The target, a MoaD/ThiS family protein from the TACK group of archaea: MVKIIALGFLTKYVGGSVIEVKLDSPKRVRDILDIPPEAQNRVIILVNNSPGTFDSIVDDDDTITIMPVIGGG

The starting binder, a nanobody: QVQLQESGGGLVQAGGSLRLSCKASGIILRDYVETWYRQAPGKERELVALIDSAGYTDTVDSVKGRFTISRDNVQNTVYLEMNNLKPEDTAVYYCNAFDLDTYKMYWGQGTQVTVSS

Folding the sequences together gives this model.
Amino acid sequence: MVKIIALGFLTKYVGGSVIEVKLDSPKRVRDILDIPPEAQNRVIILVNNSPGTFDSIVDDDDTITIMPVIGGG
Amino acid sequence: QVQLQESGGGLVQAGGSLRLSCKASGIILRDYVETWYRQAPGKERELVALIDSAGYTDTVDSVKGRFTISRDNVQNTVYLEMNNLKPEDTAVYYCNAFDLDTYKMYWGQGTQVTVSS
């Protein structure tokens, strides 16, 4: 299972704050997460607690963490 | 040279409170995303809370309502106030600062929190 941890507004795109997804094969983060393009530049992605991107490859036993970037203005 | 130094850990009874501190040198925490992580024996390191450069905060569901993250920009220090502590909160707690421009992360060495029943 790949574990997905989401904070803030991102929980609505993944269906909860912690979910697990079974993968049949390695996939890109973008192919696991259904985040609309307009929100993608406001997302910090970590893979196994290291910096990642929507193009990072993940497989079962990996953890994806997504955190919002909410700039002050 | 960047350094993050955690303090404030210790042994506390269940239901008690602790305040962890993470003082930074070599960076200005206001310009970073700070997070607290914890690692219990035999477990993977897990996210606990974050604060971004604008002061937005969030916590994971397991500690929501009990833990609060904050930052003092004058002291260049981030805090984790932990209330109503439970034995399952026992872990080494790590401070992290993340530079969104360079994707560089800085980690502290960790501070032990032990919650006895």

The site comprised target strand residues L7, I44 to L46, M67 and P68, nearby loops, and the tail from V69 to G73. The binder met it with all three CDR loops and part of its framework. Residues were numbered sequentially along each chain, without an antibody numbering scheme. All structures and effects described here came from prediction and may not reflect real binding. Each design was built on the baseline, meaning the best design so far, and compared with it.

The first design was L50I+D58L, both in CDR2. Binder L50 had rested against target L7 and M67, and D58 had hydrogen-bonded to the backbone of target G8. Modeling suggested that the binder lost affinity. No reliable pose emerged, so the new contacts were unknown. Leucine could not have kept the hydrogen bond, but either edit might have been responsible.

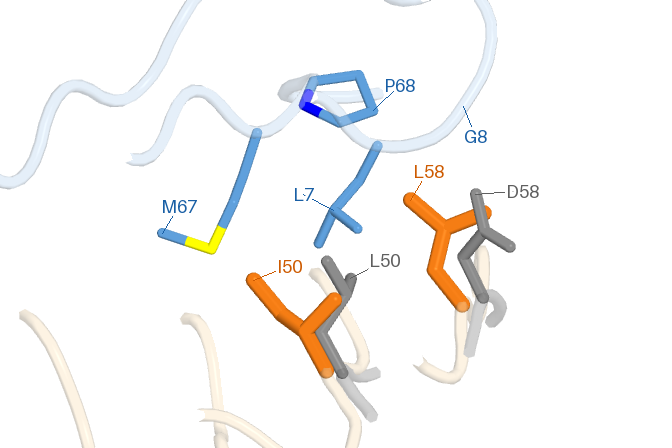
L50I and D58L near target L7, G8, M67 and P68, with old side chains in gray, new ones in orange and target residues in blue. Throughout, dashed lines are the polar contacts of just the one model drawn; the description keeps to bonds found in a majority of the models.

L50R+Y103G replaced the same leucine and a CDR3 tyrosine that had lain against target P51. In predicted binding, this was a step backward from the baseline. The placement was again uncertain. A charge facing L7 and M67, or the missing ring at P51, could have cost nonpolar contact.

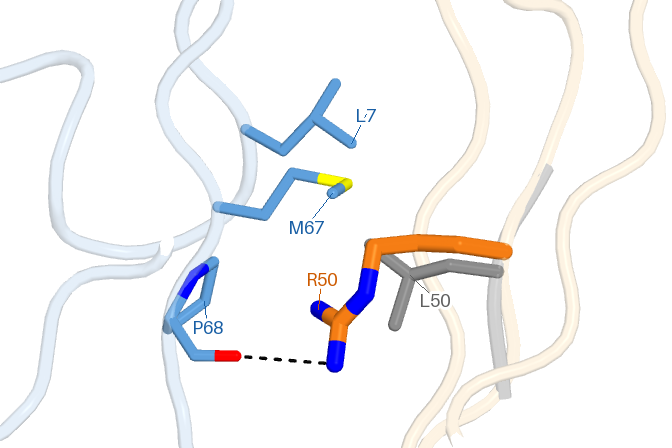
L50R near target L7, M67 and P68.

L100E changed a CDR3 leucine that had touched target I44 and V69. It presumably made the binder inferior to the baseline. The model could not place it with confidence, though one possibility was that this interface depended on the leucine's hydrophobic contacts.

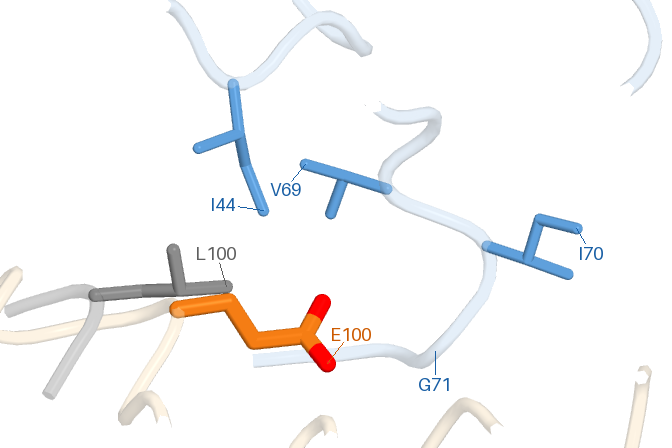
L100E near target I44, V69, I70 and G71.

Y56L+F98V removed two binder rings: Y56 had covered target P68 and I70, and F98 had covered I44 and P51. The pair seemed to diminish predicted affinity. No dependable pose resulted. Smaller side chains may have covered these surfaces less well, but their effects were not separated.

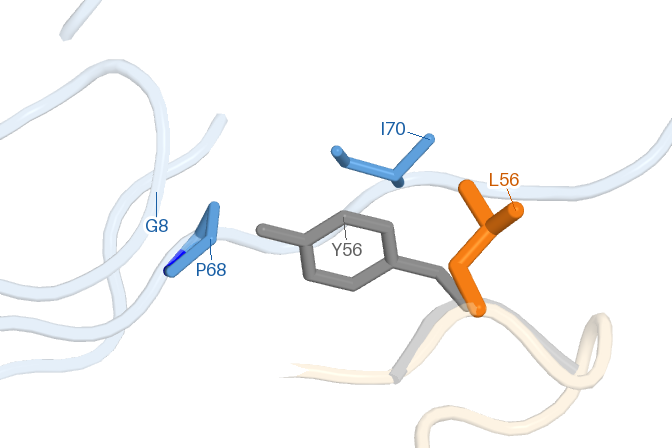
Y56L, with the variant laid onto the earlier design's pose, near target G8, P68 and I70.

D58Y+F98W put larger aromatics in place of the aspartate bonded to target G8 and the phenylalanine over I44 and P51. In silico, affinity declined. With the binding mode unresolved, the contacts offered no explanation.

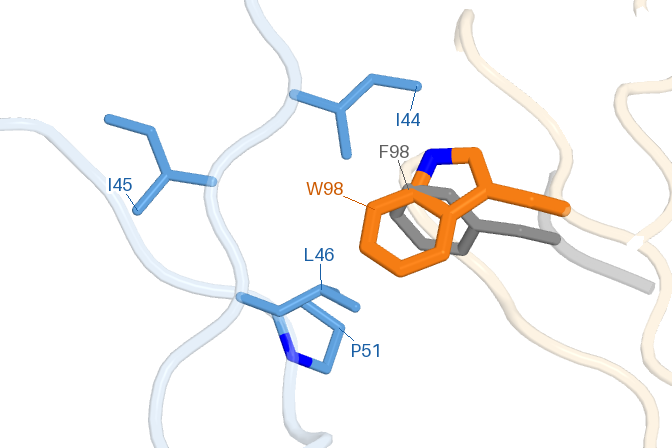
F98W near target I44, I45, L46 and P51.

V33Y+D58E changed a CDR1 valine that had touched only target I44 and lengthened the aspartate bonded to G8. Modeling suggested a large gain in affinity, and this became the baseline. Binder Y33 spanned target I44 and M67 and hydrogen-bonded to the backbone of P68, while E58 leaned against L7 and G8. Elsewhere, binder Y103 gained a hydrogen bond to the backbone of target G52, and L100 lost contact with V69. Tyrosine's combination of a broad ring and a hydroxyl plausibly suited this patch, though the two edits shared the credit.

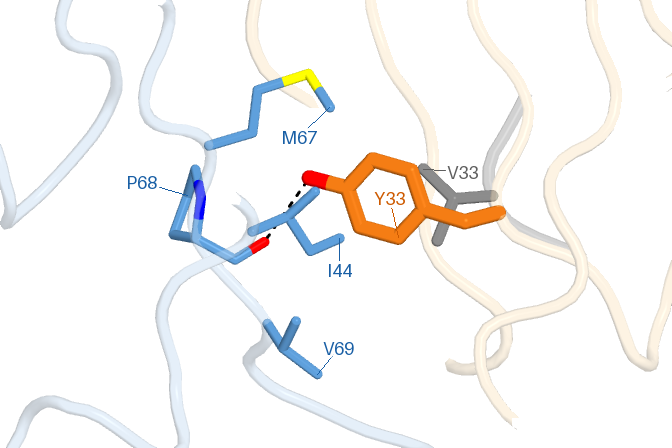
V33Y near target I44, M67, P68 and V69.

Y33W+Y56T replaced that new tyrosine and the one covering target P68 and I70. For predicted binding, it was a long step backward. The binder no longer settled into a trustworthy pose. Tryptophan lacked the hydroxyl and threonine the ring, so contacts on both sides of P68 may have suffered.

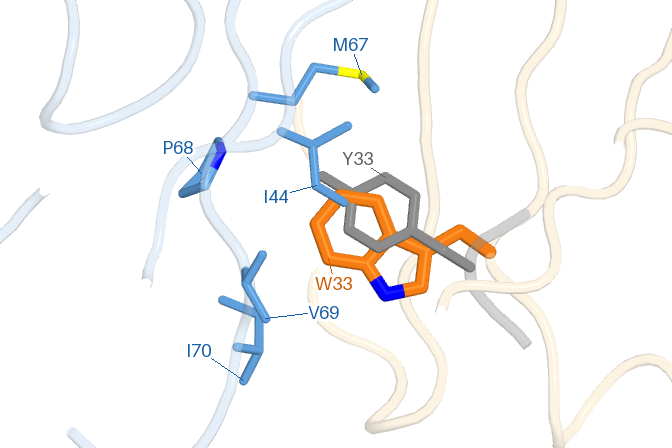
Y33W near target I44, M67, P68, V69 and I70.

Y33L changed only the tyrosine that had engaged target I44, M67 and P68. It presumably left the binder weaker than the baseline. Leucine merely grazed I44 and M67 and made no hydrogen bond. This single edit suggested that hydrophobicity was not enough here, and that tyrosine's reach, its hydroxyl or both mattered.

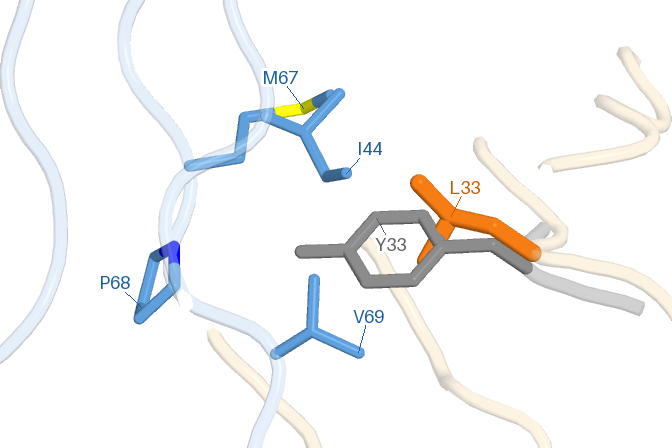
Y33L near target I44, M67, P68 and V69.

L50Y+S53Y introduced two tyrosines into CDR2, where L50 had met target L7 and M67 and S53 had just brushed G72. Predicted affinity seemed to fall sharply. Binder Y50 touched L7 and P68 but not M67, and Y53 found no lasting contact. Binder Y56 also lost target P68, and E58 lost G8. A bulky ring at position 50 may have displaced its neighbors.

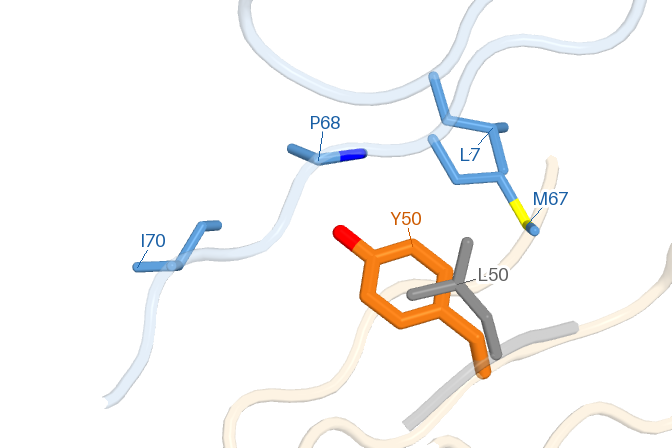
L50Y near target L7, M67, P68 and I70.

S53Y+Y103R changed the serine near target G72 and the tyrosine that had lain against P51 and G52, bonding to the latter's backbone. In silico, affinity improved, and both edits entered the baseline. Binder Y53 now lay against target V69 and G73, while R103 kept the G52 hydrogen bond without the ring's packing. Glycines leave their backbone exposed to a flat ring, which may have favored Y53, although neither edit was tested alone.

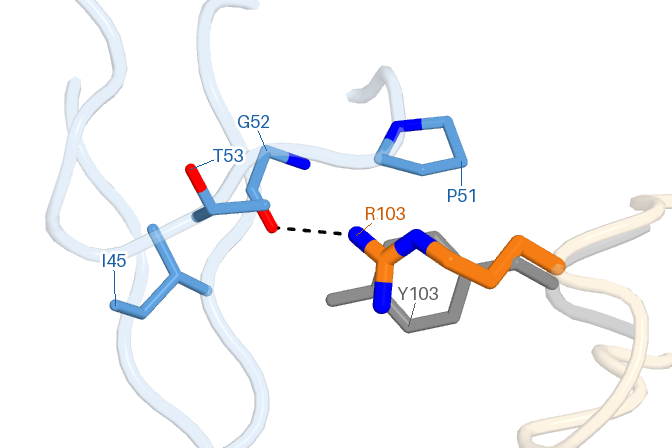
Y103R near target I45, P51, G52 and T53.

L50I+R103W altered the leucine at target L7 and M67 and the arginine bonded to G52. Modeling suggested a heavy loss of affinity. Binder I50 kept both of leucine's partners, while W103 rested against target P51 without the G52 bond. Losing that bond was a plausible cause, but isoleucine's different branching could also have fitted poorly.

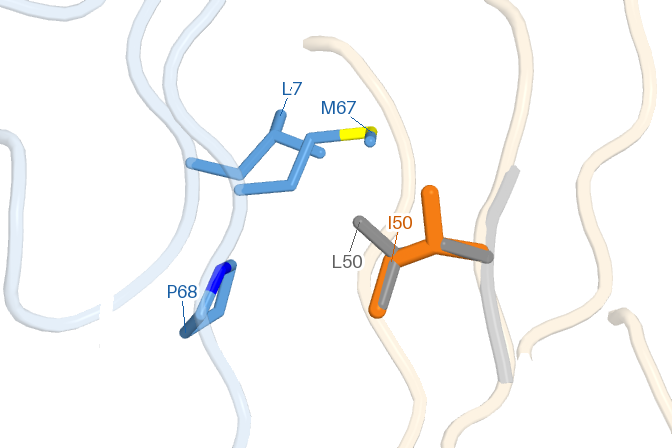
L50I near target L7, M67 and P68.

Y53T+M105Q replaced the tyrosine along target V69 and G73 and a CDR3 methionine that had contacted L46 and P51. In predicted binding, it fell far behind the baseline. Binder T53 only skimmed target G71 and G72, and Q105 kept P51 but lost L46, although binder L100 regained V69. Both edits gave up nonpolar contact, so either could have explained the drop.

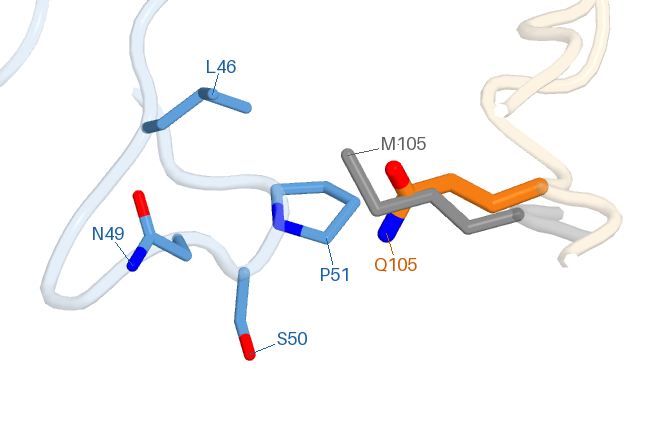
M105Q near target L46, N49, S50 and P51.

L50W+T59I changed the leucine at target L7 and M67 and a CDR2 threonine that had scarcely reached L7. The binder presumably became far inferior to the baseline. W50 touched only target P68, and I59 made no consistent contact. Binder Y56 lost P68, while E58 traded its packing against G8 for a hydrogen bond to that residue's backbone. The resemblance to L50Y suggested that large rings at position 50 crowded their neighbors.

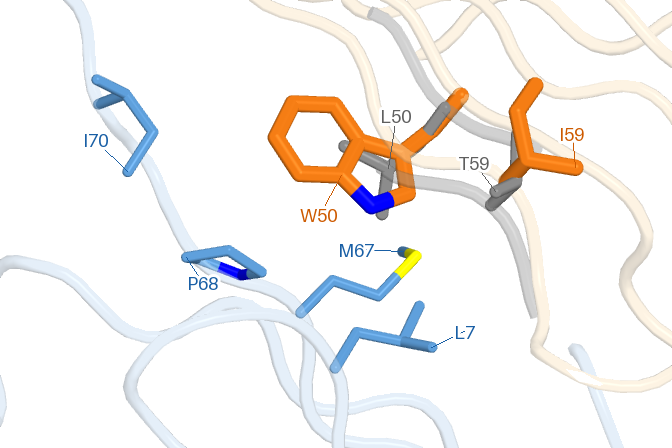
L50W and T59I near target L7, M67, P68 and I70.

Y53E+E58T replaced the ring beside target V69 and G73 and the glutamate against L7 and G8. This seemed to cut predicted affinity severely. Binder E53 hardly reached V69, and T58 kept only L7. Binder V60 gained contact with target L7, but Y56 lost P68. Thinner coverage of the tail, of G8 or of both was the likely cause.

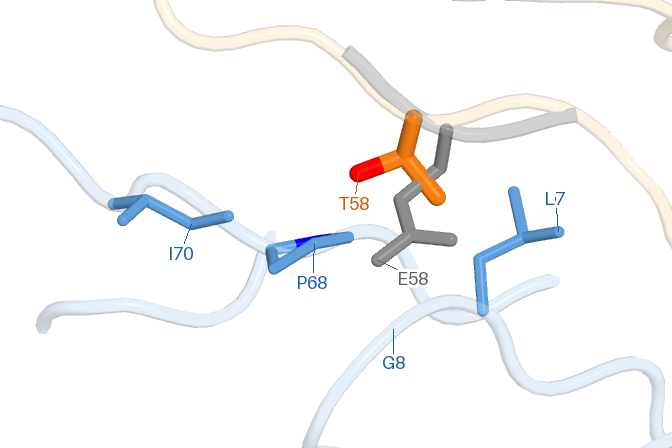
E58T near target L7, G8, P68 and I70.

M105Q, now on its own, replaced the methionine spanning target L46 and P51. In silico, affinity declined steeply. Glutamine again held only P51, and binder L100 again picked up target V69. This edit was therefore enough for a large predicted loss, probably because a polar amide suited L46 less well than methionine's flexible, nonpolar side chain.

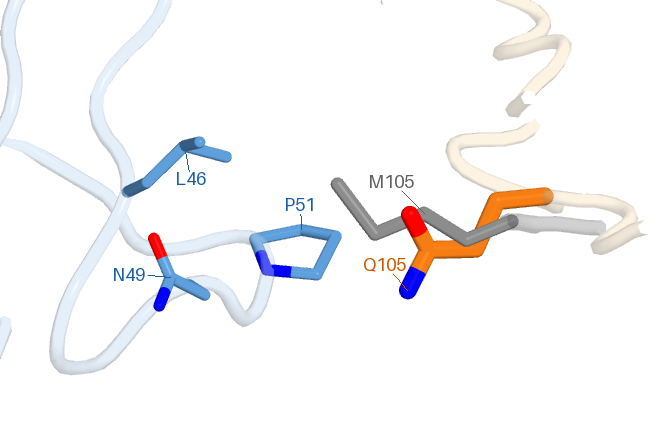
M105Q near target L46, N49 and P51.

L100E was tried again, on a baseline in which the leucine touched target I44 but no longer V69. Modeling suggested that the binder gained affinity, and the edit was carried forward. E100 still lay against I44, and binder Y53 added contact with target G72. The same edit had fared worse in the starting binder. Perhaps Y33 and Y53 had made the leucine dispensable by covering I44 and V69, though the contacts did not fully explain the gain.

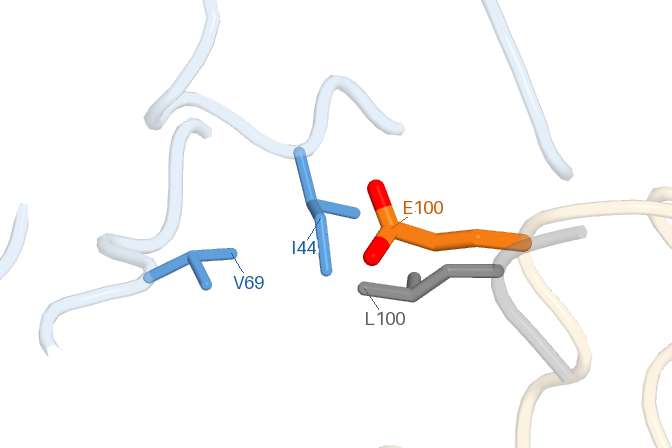
L100E near target I44 and V69.

A54S+T102V changed a CDR2 alanine against target G71 and a CDR3 threonine with no stable target contact. In predicted binding, it was neither a gain nor a loss, and the baseline stood. Binder S54 stayed against G71 and added a hydrogen bond between the two backbones, while V102 remained off the target. Binder Y56 lost target P68, which may have offset the new bond.

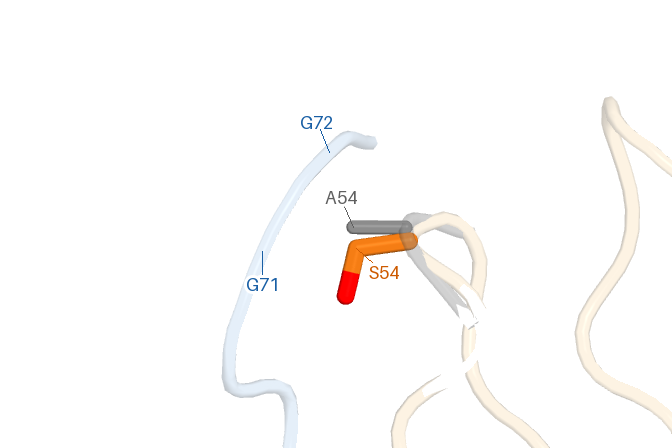
A54S near target G71 and G72.

T102V alone changed just that noncontacting threonine. It presumably left the binder on par with the baseline and was not kept. Valine also stayed clear of the target, although binder R103 gained contact with target P51. A swap of similar size away from the interface probably had little to affect.

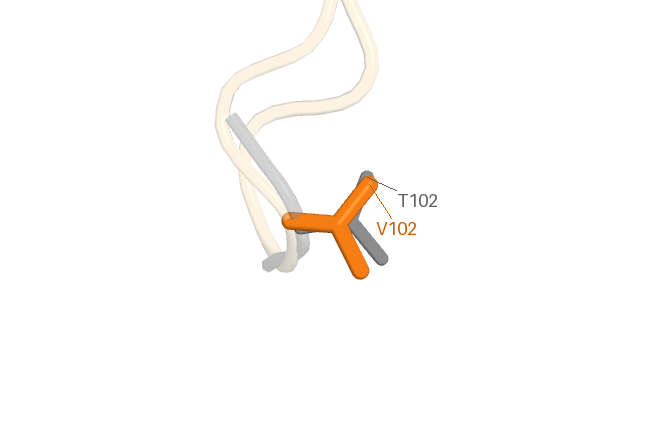
T102V, with no target residue close enough to be drawn.

The best design overall carried V33Y+S53Y+D58E+L100E+Y103R. It had a confidently modeled interface and was predicted to bind far better than the starting binder.

Its sequence: QVQLQESGGGLVQAGGSLRLSCKASGIILRDYYETWYRQAPGKERELVALIDYAGYTETVDSVKGRFTISRDNVQNTVYLEMNNLKPEDTAVYYCNAFDEDTRKMYWGQGTQVTVSS

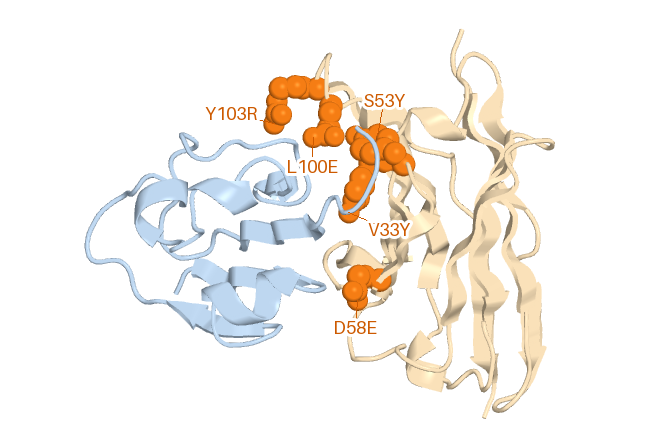
The whole final complex, with the target in pale blue, the binder in pale orange and side chains that differ from the start as orange spheres.

For this target, the predictions favored nonpolar coverage of the strands together with hydrogen bonds to exposed backbone. Single edits gave the clearest support to binder Y33, which covered target I44, M67, P68 and V69 and bonded to P68, and to M105 against target L46 and P51. Paired edits pointed less firmly to leucine at binder position 50 for target L7 and M67, and to rings at 53 for the tail, 56 for P68 and I70, and 98 for I44 and P51. They also supported glutamate at 58 beside L7 and G8, and a side chain at 103, such as arginine, able to bond to the G52 backbone. Binder R45, D52 and D61 supplied further hydrogen bonds, to target N49, the tail and S17 respectively, but were never varied.

The predictions disfavored leucine at binder position 33 and glutamine at 105. Designs with a large ring at 50, or without the rings at 53 or 56 once those were in place, also fared poorly, though always alongside another edit. Glutamate at 100 was favored only after the rest of the interface had been built up.